# Nanobody designs against a Clostridia ThiS family protein

The target is a ThiS family protein from Clostridia.

Target sequence: MNITVQLYPPLKFPDGAEYHQLEVKEGLSIGDLLKRLEAEGAFGDYSYQAVFAMVENDVAINDYILKAGQTVKILLRPAGG

Starting nanobody, numbered sequentially along the chain: QVQLVESGGGLVQAGGSLRLSCAASGSISGIYALGWYRQAPGKERELVAAILNTGRKSYADSVKGRFTISRDNAKNTVYLQMNSLKPEDTAVYYCNFVDLFTDSGRLKLRRYWGKGTPVTVSS

Structure prediction before any mutation:
Amino acid sequence: MNITVQLYPPLKFPDGAEYHQLEVKEGLSIGDLLKRLEAEGAFGDYSYQAVFAMVENDVAINDYILKAGQTVKILLRPAGG
Amino acid sequence: QVQLVESGGGLVQAGGSLRLSCAASGSISGIYALGWYRQAPGKERELVAAILNTGRKSYADSVKGRFTISRDNAKNTVYLQMNSLKPEDTAVYYCNFVDLFTDSGRLKLRRYWGKGTPVTVSS
């Protein structure tokens, strides 16, 4: 299935792009996606634990199972305020 | 409504400098990041520099040591100082504000874009 990943500052893909369309296996979780993106260098010096994802205008927890055609927006976790 | 107005672009010779400015008007609920993207003809838009709400700065590898991002909180303005410019820096530069805020117990994310300011670096 295909999904779209959109990175927000300071995150970027290694090729400099802010978004990619990815082909992934059905049943992929947000947590698995974040670990994969970290391994591919998308987070630079940040660990996958320092980011969070939003899907369909809501925060997606690591156990959330992605569906075909979804956009995953990935940001750094907000500083405590 | 937030509106972004960029200025400072233009034509410059290689090795020269430019300073881009982006002023935000209107009310921003919760700034996540302020930044600059660029898009050269036939290429994908790329992140050039960002300043997070924590004050941490981030740069594309291709501009590190040459570009400096800064902000003036009192004026709600972000700047990009571009030094040692190269022909490869030729692009339209876009100011971007990312607003992350809570509304009725739900986290909301909004992006605002400027119209872009062209930068041409001649050899």
């Amino acid at each position: 299935m295909n999904i779209t990943v959109q990175l927000y500052p300071p995150l970027k893909f290694p090729d400099g792009a802010e978004y990619h369309q990815l082909e992934v296996k059905e049943g992929l979780s947000i947590g698995d996606l974040l670990k994969r993106l970290e391994a591919e260098g998308a987070f630079g010096d940040y660990s996958y634990q320092a980011v969070f994802a939003m899907v369909e205008n809501d925060v997606a927890i690591n156990d959330y199972i992605l569906k075909a055609g979804q956009t995953v927006k990935i940001l750094l976790r907000p500083a405590g305020g | 409504q937030v509106q972004l107005v960029e200025s400072g672009g233009g034509l410059v010779q290689a090795g020269g400098s430019l300073r881009l400015s982006c002023a935000a008007s209107g009310s921003i609920s919760g700034i996540y990041a302020l930044g600059w993207y660029r898009q050269a003809p036939g290429k994908e838009r790329e992140l050039v520099a960002a300043i997070l709400n924590t004050g941490r700065k981030s740069y594309a590898d291709s501009v590190k040591g040459r570009f400096t991002i800064s902000r003036d909180n009192a004026k709600n303005t972000v700047y990009l100082q571009m030094n040692s410019l190269k022909p490869e820096d030729t692009a339209v530069y876009y100011c971007n504000f990312v607003d992350l805020f809570t509304d009725s117990g739900r986290l909301k994310l909004r992006r605002y874009w400027g119209k872009g300011t062209p930068v041409t670096v001649s050899s």

All structures and binding effects described here are computed, not measured.

## CDR3 and target Tyr8

Design 1 introduces Lys108Arg and Arg111Glu into the binder's CDR3, and predicted affinity increases. Lys108 has no steady partner, whereas Arg108 forms a salt bridge with target Asp58 and hydrogen-bonds to the backbone of target Asn57. Glu111 gives up arginine's salt bridge to target Glu18, but stays against target Tyr8 and adds a hydrogen bond to it. The backbone of binder Leu109 also gains a bond to Asn57. Either mutation could account for the gain, and both enter the current lead.

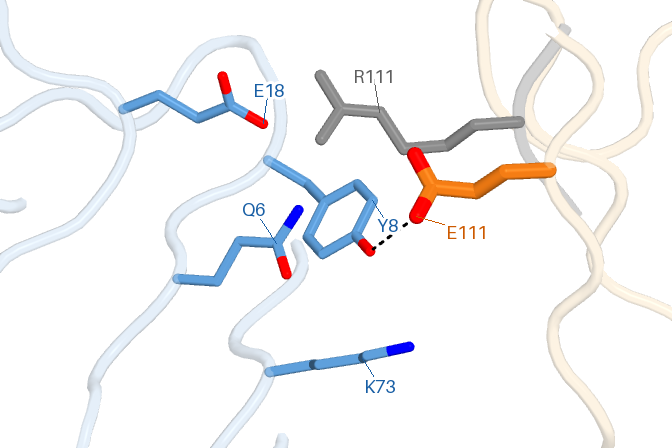
Arg111Glu near target Tyr8 and Glu18, with the old side chain gray, the new one orange and target residues blue. The close-ups each come from a single predicted structure, whose polar contacts are dashed; the text counts only contacts that most of the models share.

Design 2, with Leu100Thr and Glu111Asp, ranks far lower than the current lead. Leu100 rests on target Phe52, while the smaller threonine only grazes target Leu75. Asp111 still touches target Tyr8 but loses the hydrogen bond, plausibly because it is one carbon shorter than glutamate.

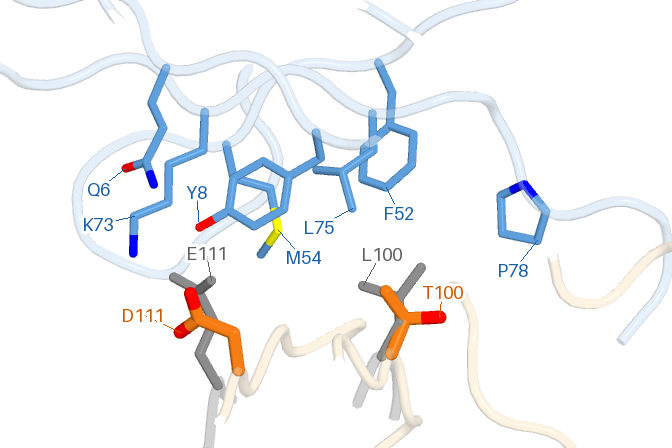
Glu111Asp and Leu100Thr with target Tyr8, Phe52 and Leu75.

## Binder Tyr32, Leu100 and CDR2

Design 3 combines Tyr32Ile, Ala50Gly and Ser58Thr, and the modelled interface deteriorates sharply. In the current lead, Tyr32 lies against target Tyr8, Pro9, Leu75 and Leu76 and hydrogen-bonds to the backbones of Pro9 and Leu76. Binder Ala50 also touches Pro9. The variant has no reliable pose, so a cost from removing the ring, hydroxyl and alanine methyl is only an inference.

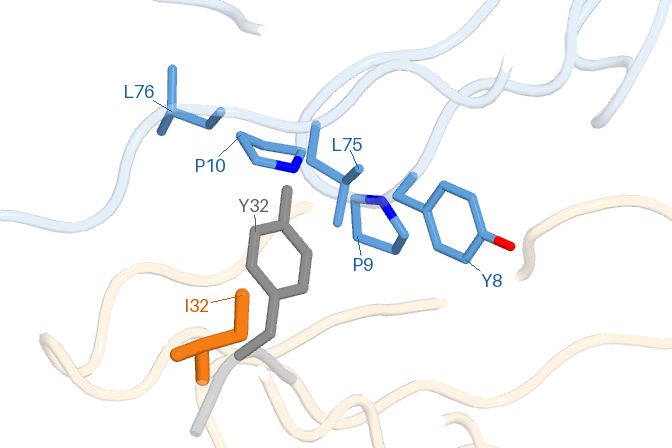
Tyr32Ile beside target Pro9, Leu75 and Leu76.

In design 4, Tyr59Ile and Leu100Ile decrease predicted affinity. Ile59 loses tyrosine's faint contact with target Lys12, and binder Tyr32 no longer touches target Tyr8. Yet Ile100 keeps target Phe52 and adds Leu75, so the contacts do not clearly explain the decline.

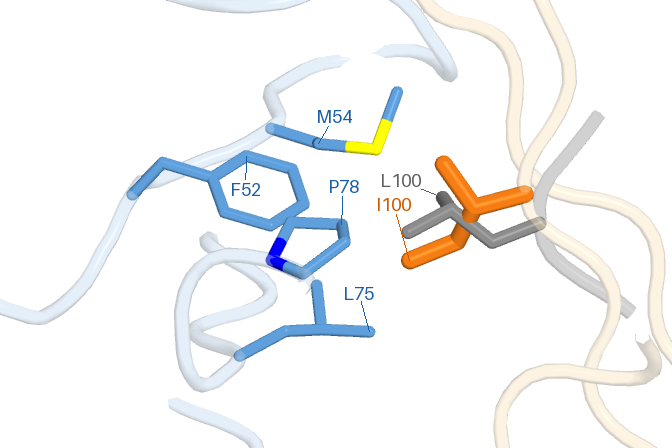
Leu100Ile beside target Phe52 and Leu75.

Design 5 carries Tyr32Val, Arg108Thr and Leu109Gln, a set predicted to be severely damaging. It cannot be placed on the target with confidence. Beyond the loss of tyrosine, threonine cannot replace Arg108's salt bridge, and glutamine puts a polar amide where Leu109 meets target Tyr8, Met54 and Leu75. Any of these may contribute.

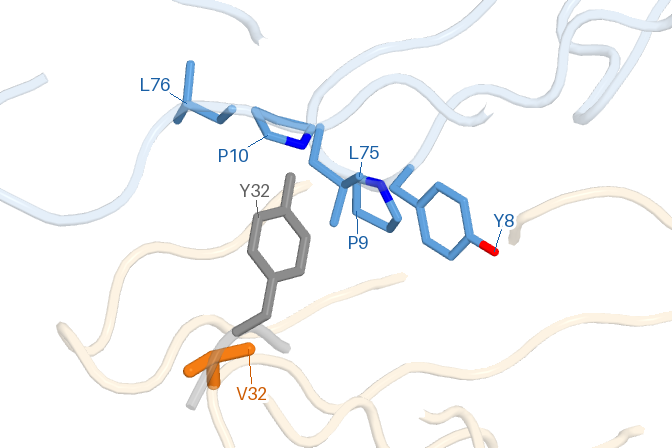
Tyr32Val superimposed on the earlier design's pose, near target Pro9, Leu75 and Leu76.

With Tyr32Met, Arg56Val and Leu100Met, design 6 ranks far lower. Its pose is uncertain, leaving only the old contacts to interpret. Methionine lacks Tyr32's hydroxyl, valine cannot reproduce Arg56's hydrogen bond to target Tyr46, and Met100 substitutes a more flexible chain for the leucine on target Phe52.

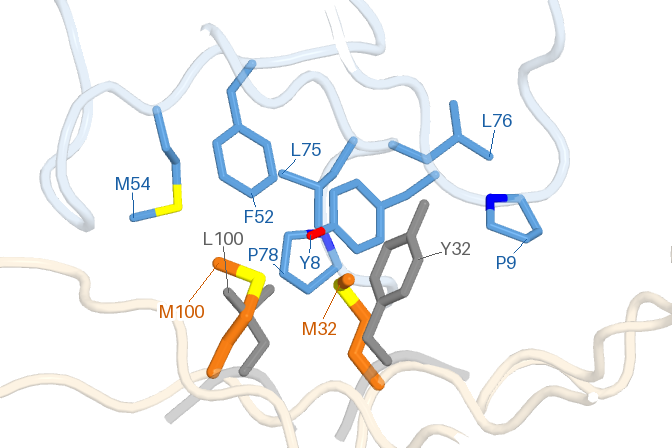
Tyr32Met and Leu100Met with target Pro9, Phe52, Leu75 and Leu76.

Design 7 makes Tyr32Lys, Leu107Trp and Glu111Phe, and predicted affinity decreases steeply. No dependable pose emerges. Lysine would bring charge to a largely nonpolar patch, tryptophan may crowd Leu107's site on target Phe52 and Val59, and the phenylalanine side chain cannot keep the hydrogen bond to target Tyr8.

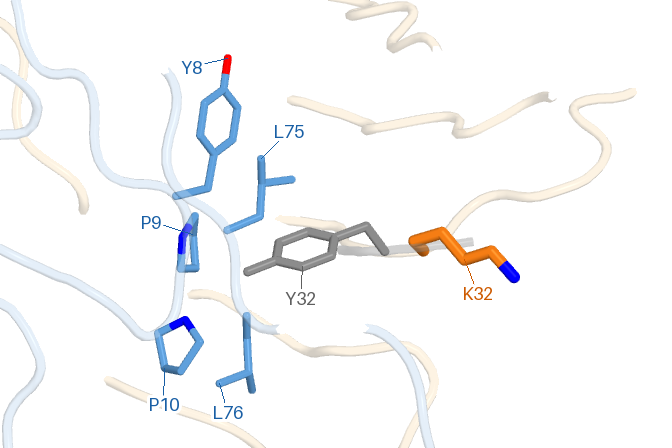
Tyr32Lys overlaid on the earlier design's pose, near target Tyr8, Pro9 and Leu76.

Design 8 makes Arg56Ile, Ser58Asp and Phe101Tyr, and the modelled interface improves. Where Ser58 only brushes target Pro10, binder Asp58 sits against it and forms a salt bridge with target Lys12. Ile56 gives up the hydrogen bond to target Tyr46, and binder position 101 has no steady contact before or after. The new charge pair is a plausible cause, though it is not tested alone. This design becomes the current lead.

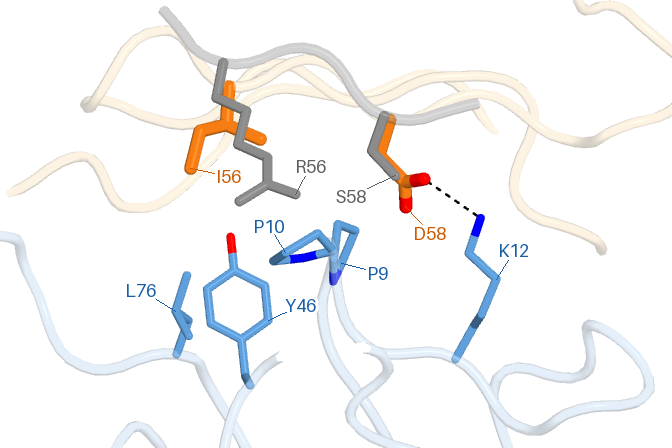
Ser58Asp and Arg56Ile with target Pro10, Lys12 and Tyr46.

## Binder Leu109 and the salt bridges

For design 9, Leu100Ile, Arg108Lys and Leu109Tyr together are predicted to be strongly damaging. Lys108 preserves the salt bridge to target Asp58 but loses the bond to the target Asn57 backbone. Tyr109 keeps target Met54 and Leu75 and reaches Lys73, but leaves Tyr8. Ile100 loses target Leu75, and binder Leu107 comes off target Phe52. Some new contacts appear, but the larger ring may unsettle the loop's fit.

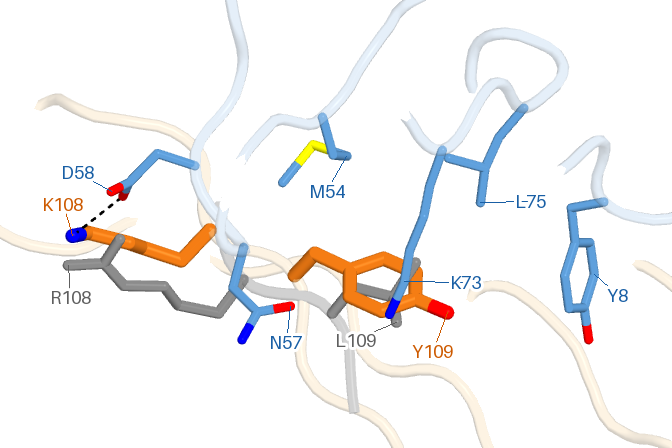
Leu109Tyr and Arg108Lys with target Met54, Asn57, Asp58 and Lys73.

Design 10 brings together Tyr32Val, Val98Phe and Arg106Asn, and ranks far below the current lead. Its binding geometry is unresolved. Valine lacks Tyr32's reach and hydroxyl, phenylalanine may be too large for Val98's place against target Tyr8, and neutral asparagine cannot form Arg106's salt bridge to target Asp58.

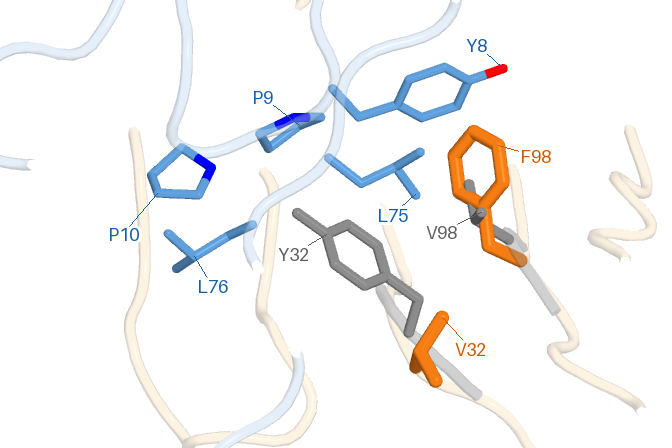
Tyr32Val and Val98Phe placed on the earlier design's pose, near target Tyr8, Pro9 and Leu75.

Val98Leu, Leu109Tyr and Glu111Met make up design 11, whose predicted affinity decreases greatly. All the original side chains touch target Tyr8, and Glu111 hydrogen-bonds to it. Added bulk and a lost polar partner around that ring could be responsible, but there is no trustworthy pose to confirm this.

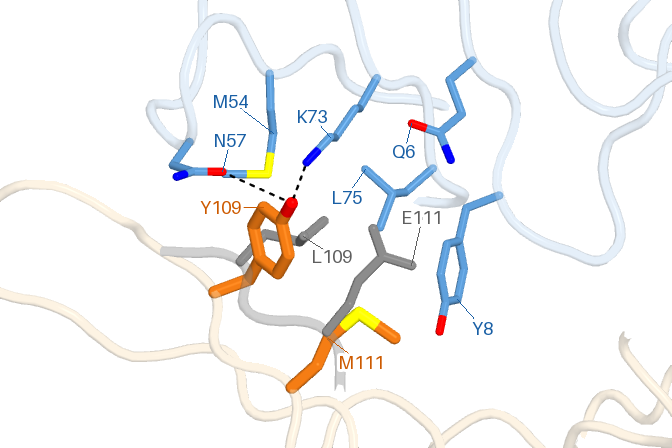
Leu109Tyr and Glu111Met with target Tyr8, Met54 and Leu75.

In design 12, with Ala50Leu, Asp58Met and Arg106Gly, the modelled interface deteriorates markedly. Leu50 and Met58 keep the contacts with target Pro9 and Pro10, respectively. However, the salt bridges from binder Asp58 to target Lys12 and from binder Arg106 to target Asp58 disappear, as does binder Leu109's backbone bond to target Asn57. Extra nonpolar bulk apparently does not make up for these losses.

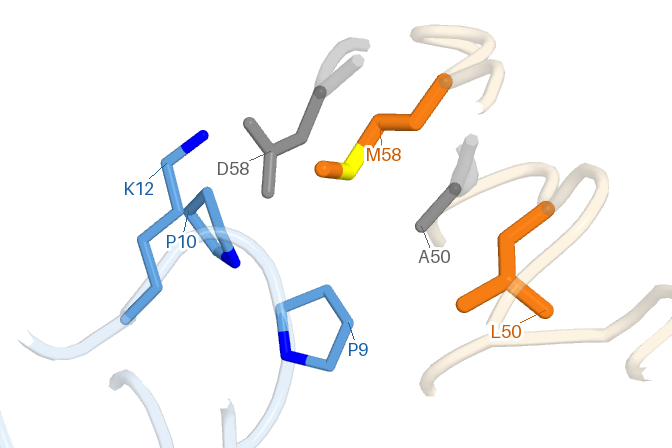
Asp58Met and Ala50Leu with target Pro9, Pro10 and Lys12.

Design 13 carries Leu52Met, Arg106Asp and Leu109Val, and ranks much lower. Met52 touches the same target prolines as leucine. Asp106 loses the salt bridge to target Asp58 and may be repelled by it. Val109 trades target Tyr8 for Phe52, and neither it nor binder Arg108 retains a hydrogen bond to target Asn57.

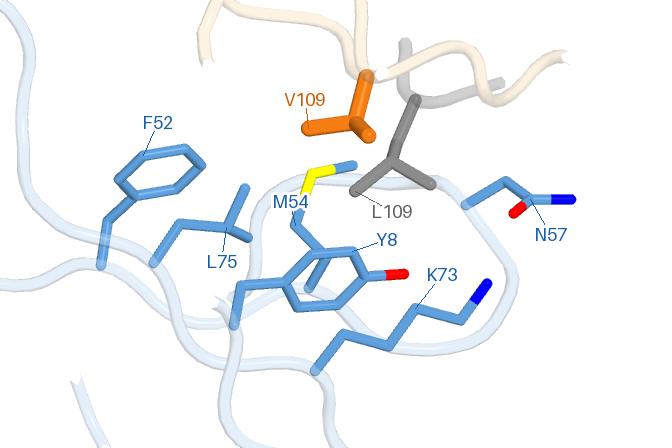
Leu109Val among target Phe52, Met54, Asn57 and Leu75.

## CDR1 and the edge of the interface

Design 14 introduces Ala33Ile, Leu34Met and Lys57Thr, a combination predicted to be advantageous. None of the old side chains contacts the target steadily, and of the new ones only Ile33 grazes it, at Tyr8 and Pro9. Binder Tyr32 gains target Pro78, while losing its hydrogen bond to Pro9 and its packing against Leu76. An indirect adjustment of CDR1 is possible, but the contacts do not establish the cause. All three mutations join the current lead.

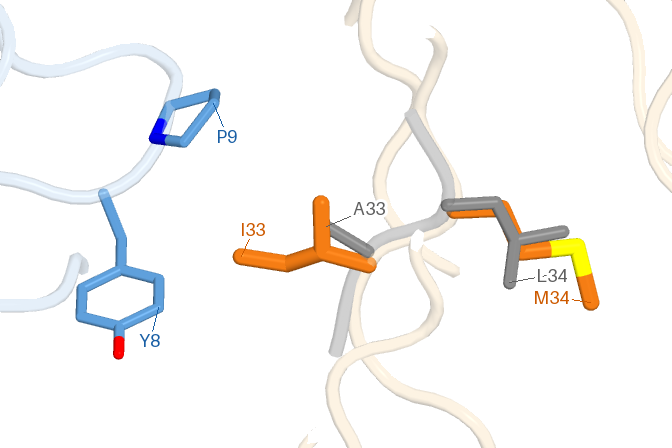
Ala33Ile and Leu34Met with target Tyr8 and Pro9.

Design 15 introduces Gly30Asn and Ser104Gly, which are predicted to be tolerated, with essentially no change in rank. Neither position engages the target steadily before or after mutation. The current lead stays as it is.

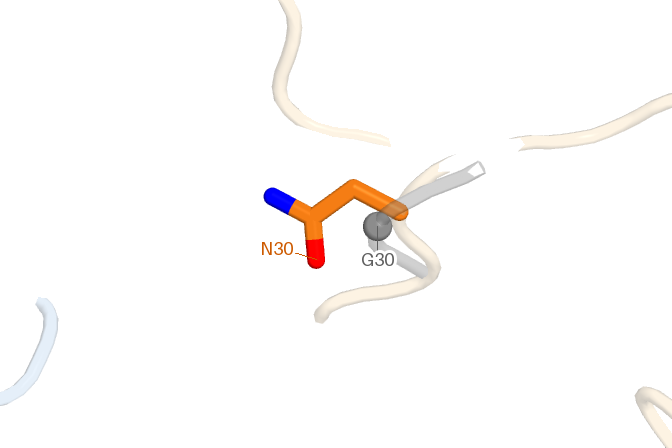
Gly30Asn, with no target residue near enough to draw.

## CDR3 and the target loop around Asn57

With Tyr101Lys and Leu109Val in design 16, predicted affinity decreases sharply. Lys101 loses a marginal contact with target Asn57. Val109 still touches target Met54 and Leu75, but the hydrogen bonds from binder positions 108 and 109 to Asn57 vanish. The same loss accompanies valine in design 13, suggesting that this shorter, beta-branched residue holds the loop differently.

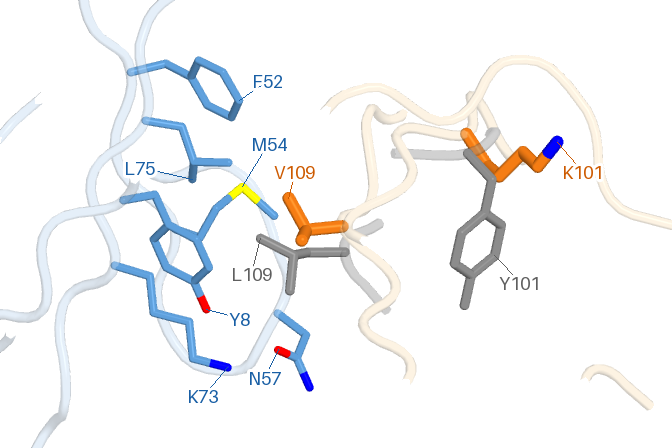
Leu109Val and Tyr101Lys with target Met54, Asn57 and Leu75.

Design 17, Arg106Thr with Leu107Gly, ranks lower. Thr106 drops the salt bridge to target Asp58, and glycine leaves only glancing contacts where Leu107 covers target Phe52 and Val59. The unchanged binder residues Arg108 and Leu109 also lose their polar links to this target loop, so the segment seems to work as a unit.

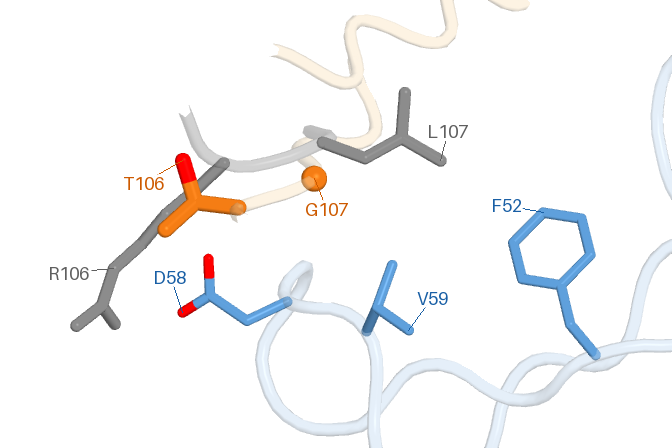
Leu107Gly and Arg106Thr with target Phe52, Asp58 and Val59.

## Binder Tyr32 and target Leu75 to Pro78

Design 18 combines Tyr32Glu, Thr54Val and Val98Pro, and the modelled interface deteriorates severely. In the current lead, Tyr32 lies on target Leu75 and Pro78 and hydrogen-bonds to the backbones of Leu76 and Arg77. Glu32 retains only Pro78. Val54 skims target Ala79 as threonine does, and Pro98 still meets target Tyr8, although proline may strain the binder's backbone.

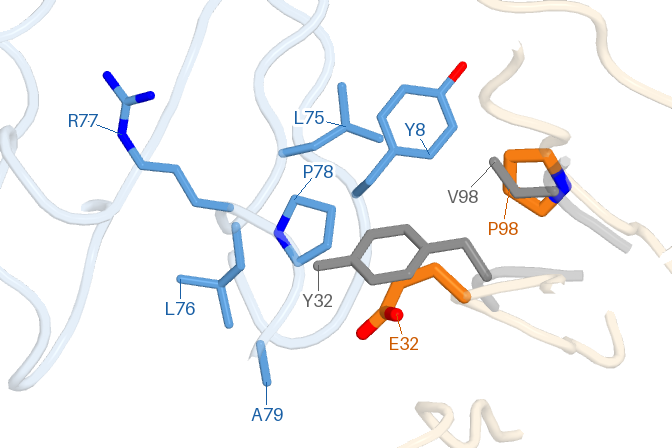
Tyr32Glu and Val98Pro with target Tyr8, Leu75 and Pro78.

In design 19, Tyr32Phe, Ile56Val and Asp58Trp decrease predicted affinity. Phe32 preserves the ring contacts with target Leu75 and Pro78 but, lacking the hydroxyl, loses the bonds to the target backbone. Val56 settles against target Pro10, and Trp58 covers target Pro9, Pro10 and Lys12 without a salt bridge. The added packing appears not to repay the lost polar interactions.

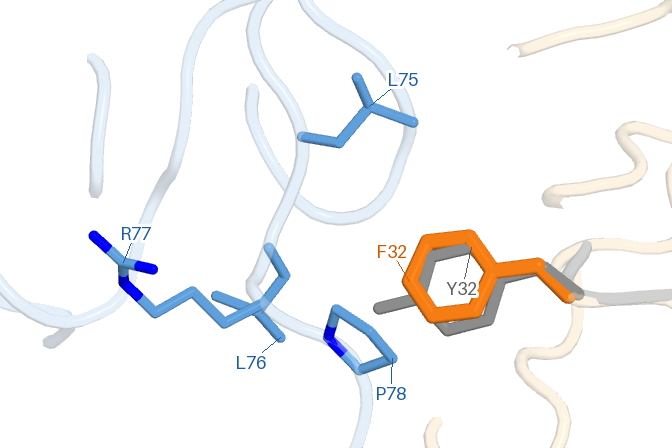
Tyr32Phe beside target Leu75, Leu76, Arg77 and Pro78.

## The whole interface

Design 14 is the best overall, ranking far higher than the start with a confidently predicted interface. It carries Ala33Ile, Leu34Met, Arg56Ile, Lys57Thr, Ser58Asp, Phe101Tyr, Lys108Arg and Arg111Glu.

Final sequence: QVQLVESGGGLVQAGGSLRLSCAASGSISGIYIMGWYRQAPGKERELVAAILNTGITDYADSVKGRFTISRDNAKNTVYLQMNSLKPEDTAVYYCNFVDLYTDSGRLRLREYWGKGTPVTVSS

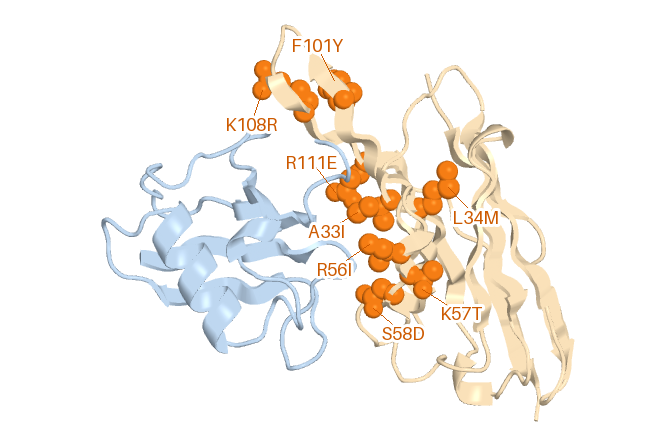
The final complex, with the target pale blue, the binder pale orange and side chains that differ from the start as orange spheres.

The predictions favor a binder that combines moderately sized nonpolar side chains with well-placed polar groups. In CDR3, Leu100, Leu107 and Leu109 cover the target surface formed by Phe52, Met54, Val59, Leu75 and Pro78. Binder Arg106 and Arg108 pair with target Asp58, while Arg108 and the Leu109 backbone hydrogen-bond to target Asn57. Target Tyr8 is met by the binder's compact Val98 and hydrogen-bonding Glu111.

Outside CDR3, they favor tyrosine at binder position 32, offering both a ring and a hydroxyl, and aspartate at binder position 58, facing target Lys12. Binder Leu47, Ala50 and Leu52 supply nonpolar contact with target Pro9 and Pro10.

The predictions disfavor replacing the binder's Tyr32 or its CDR3 interface leucines, even with similar residues, removing its charges at 58 or 106, and shortening Glu111 or making it nonpolar. Because every design changes several residues at once, these preferences are inferred from combinations rather than from isolated mutations.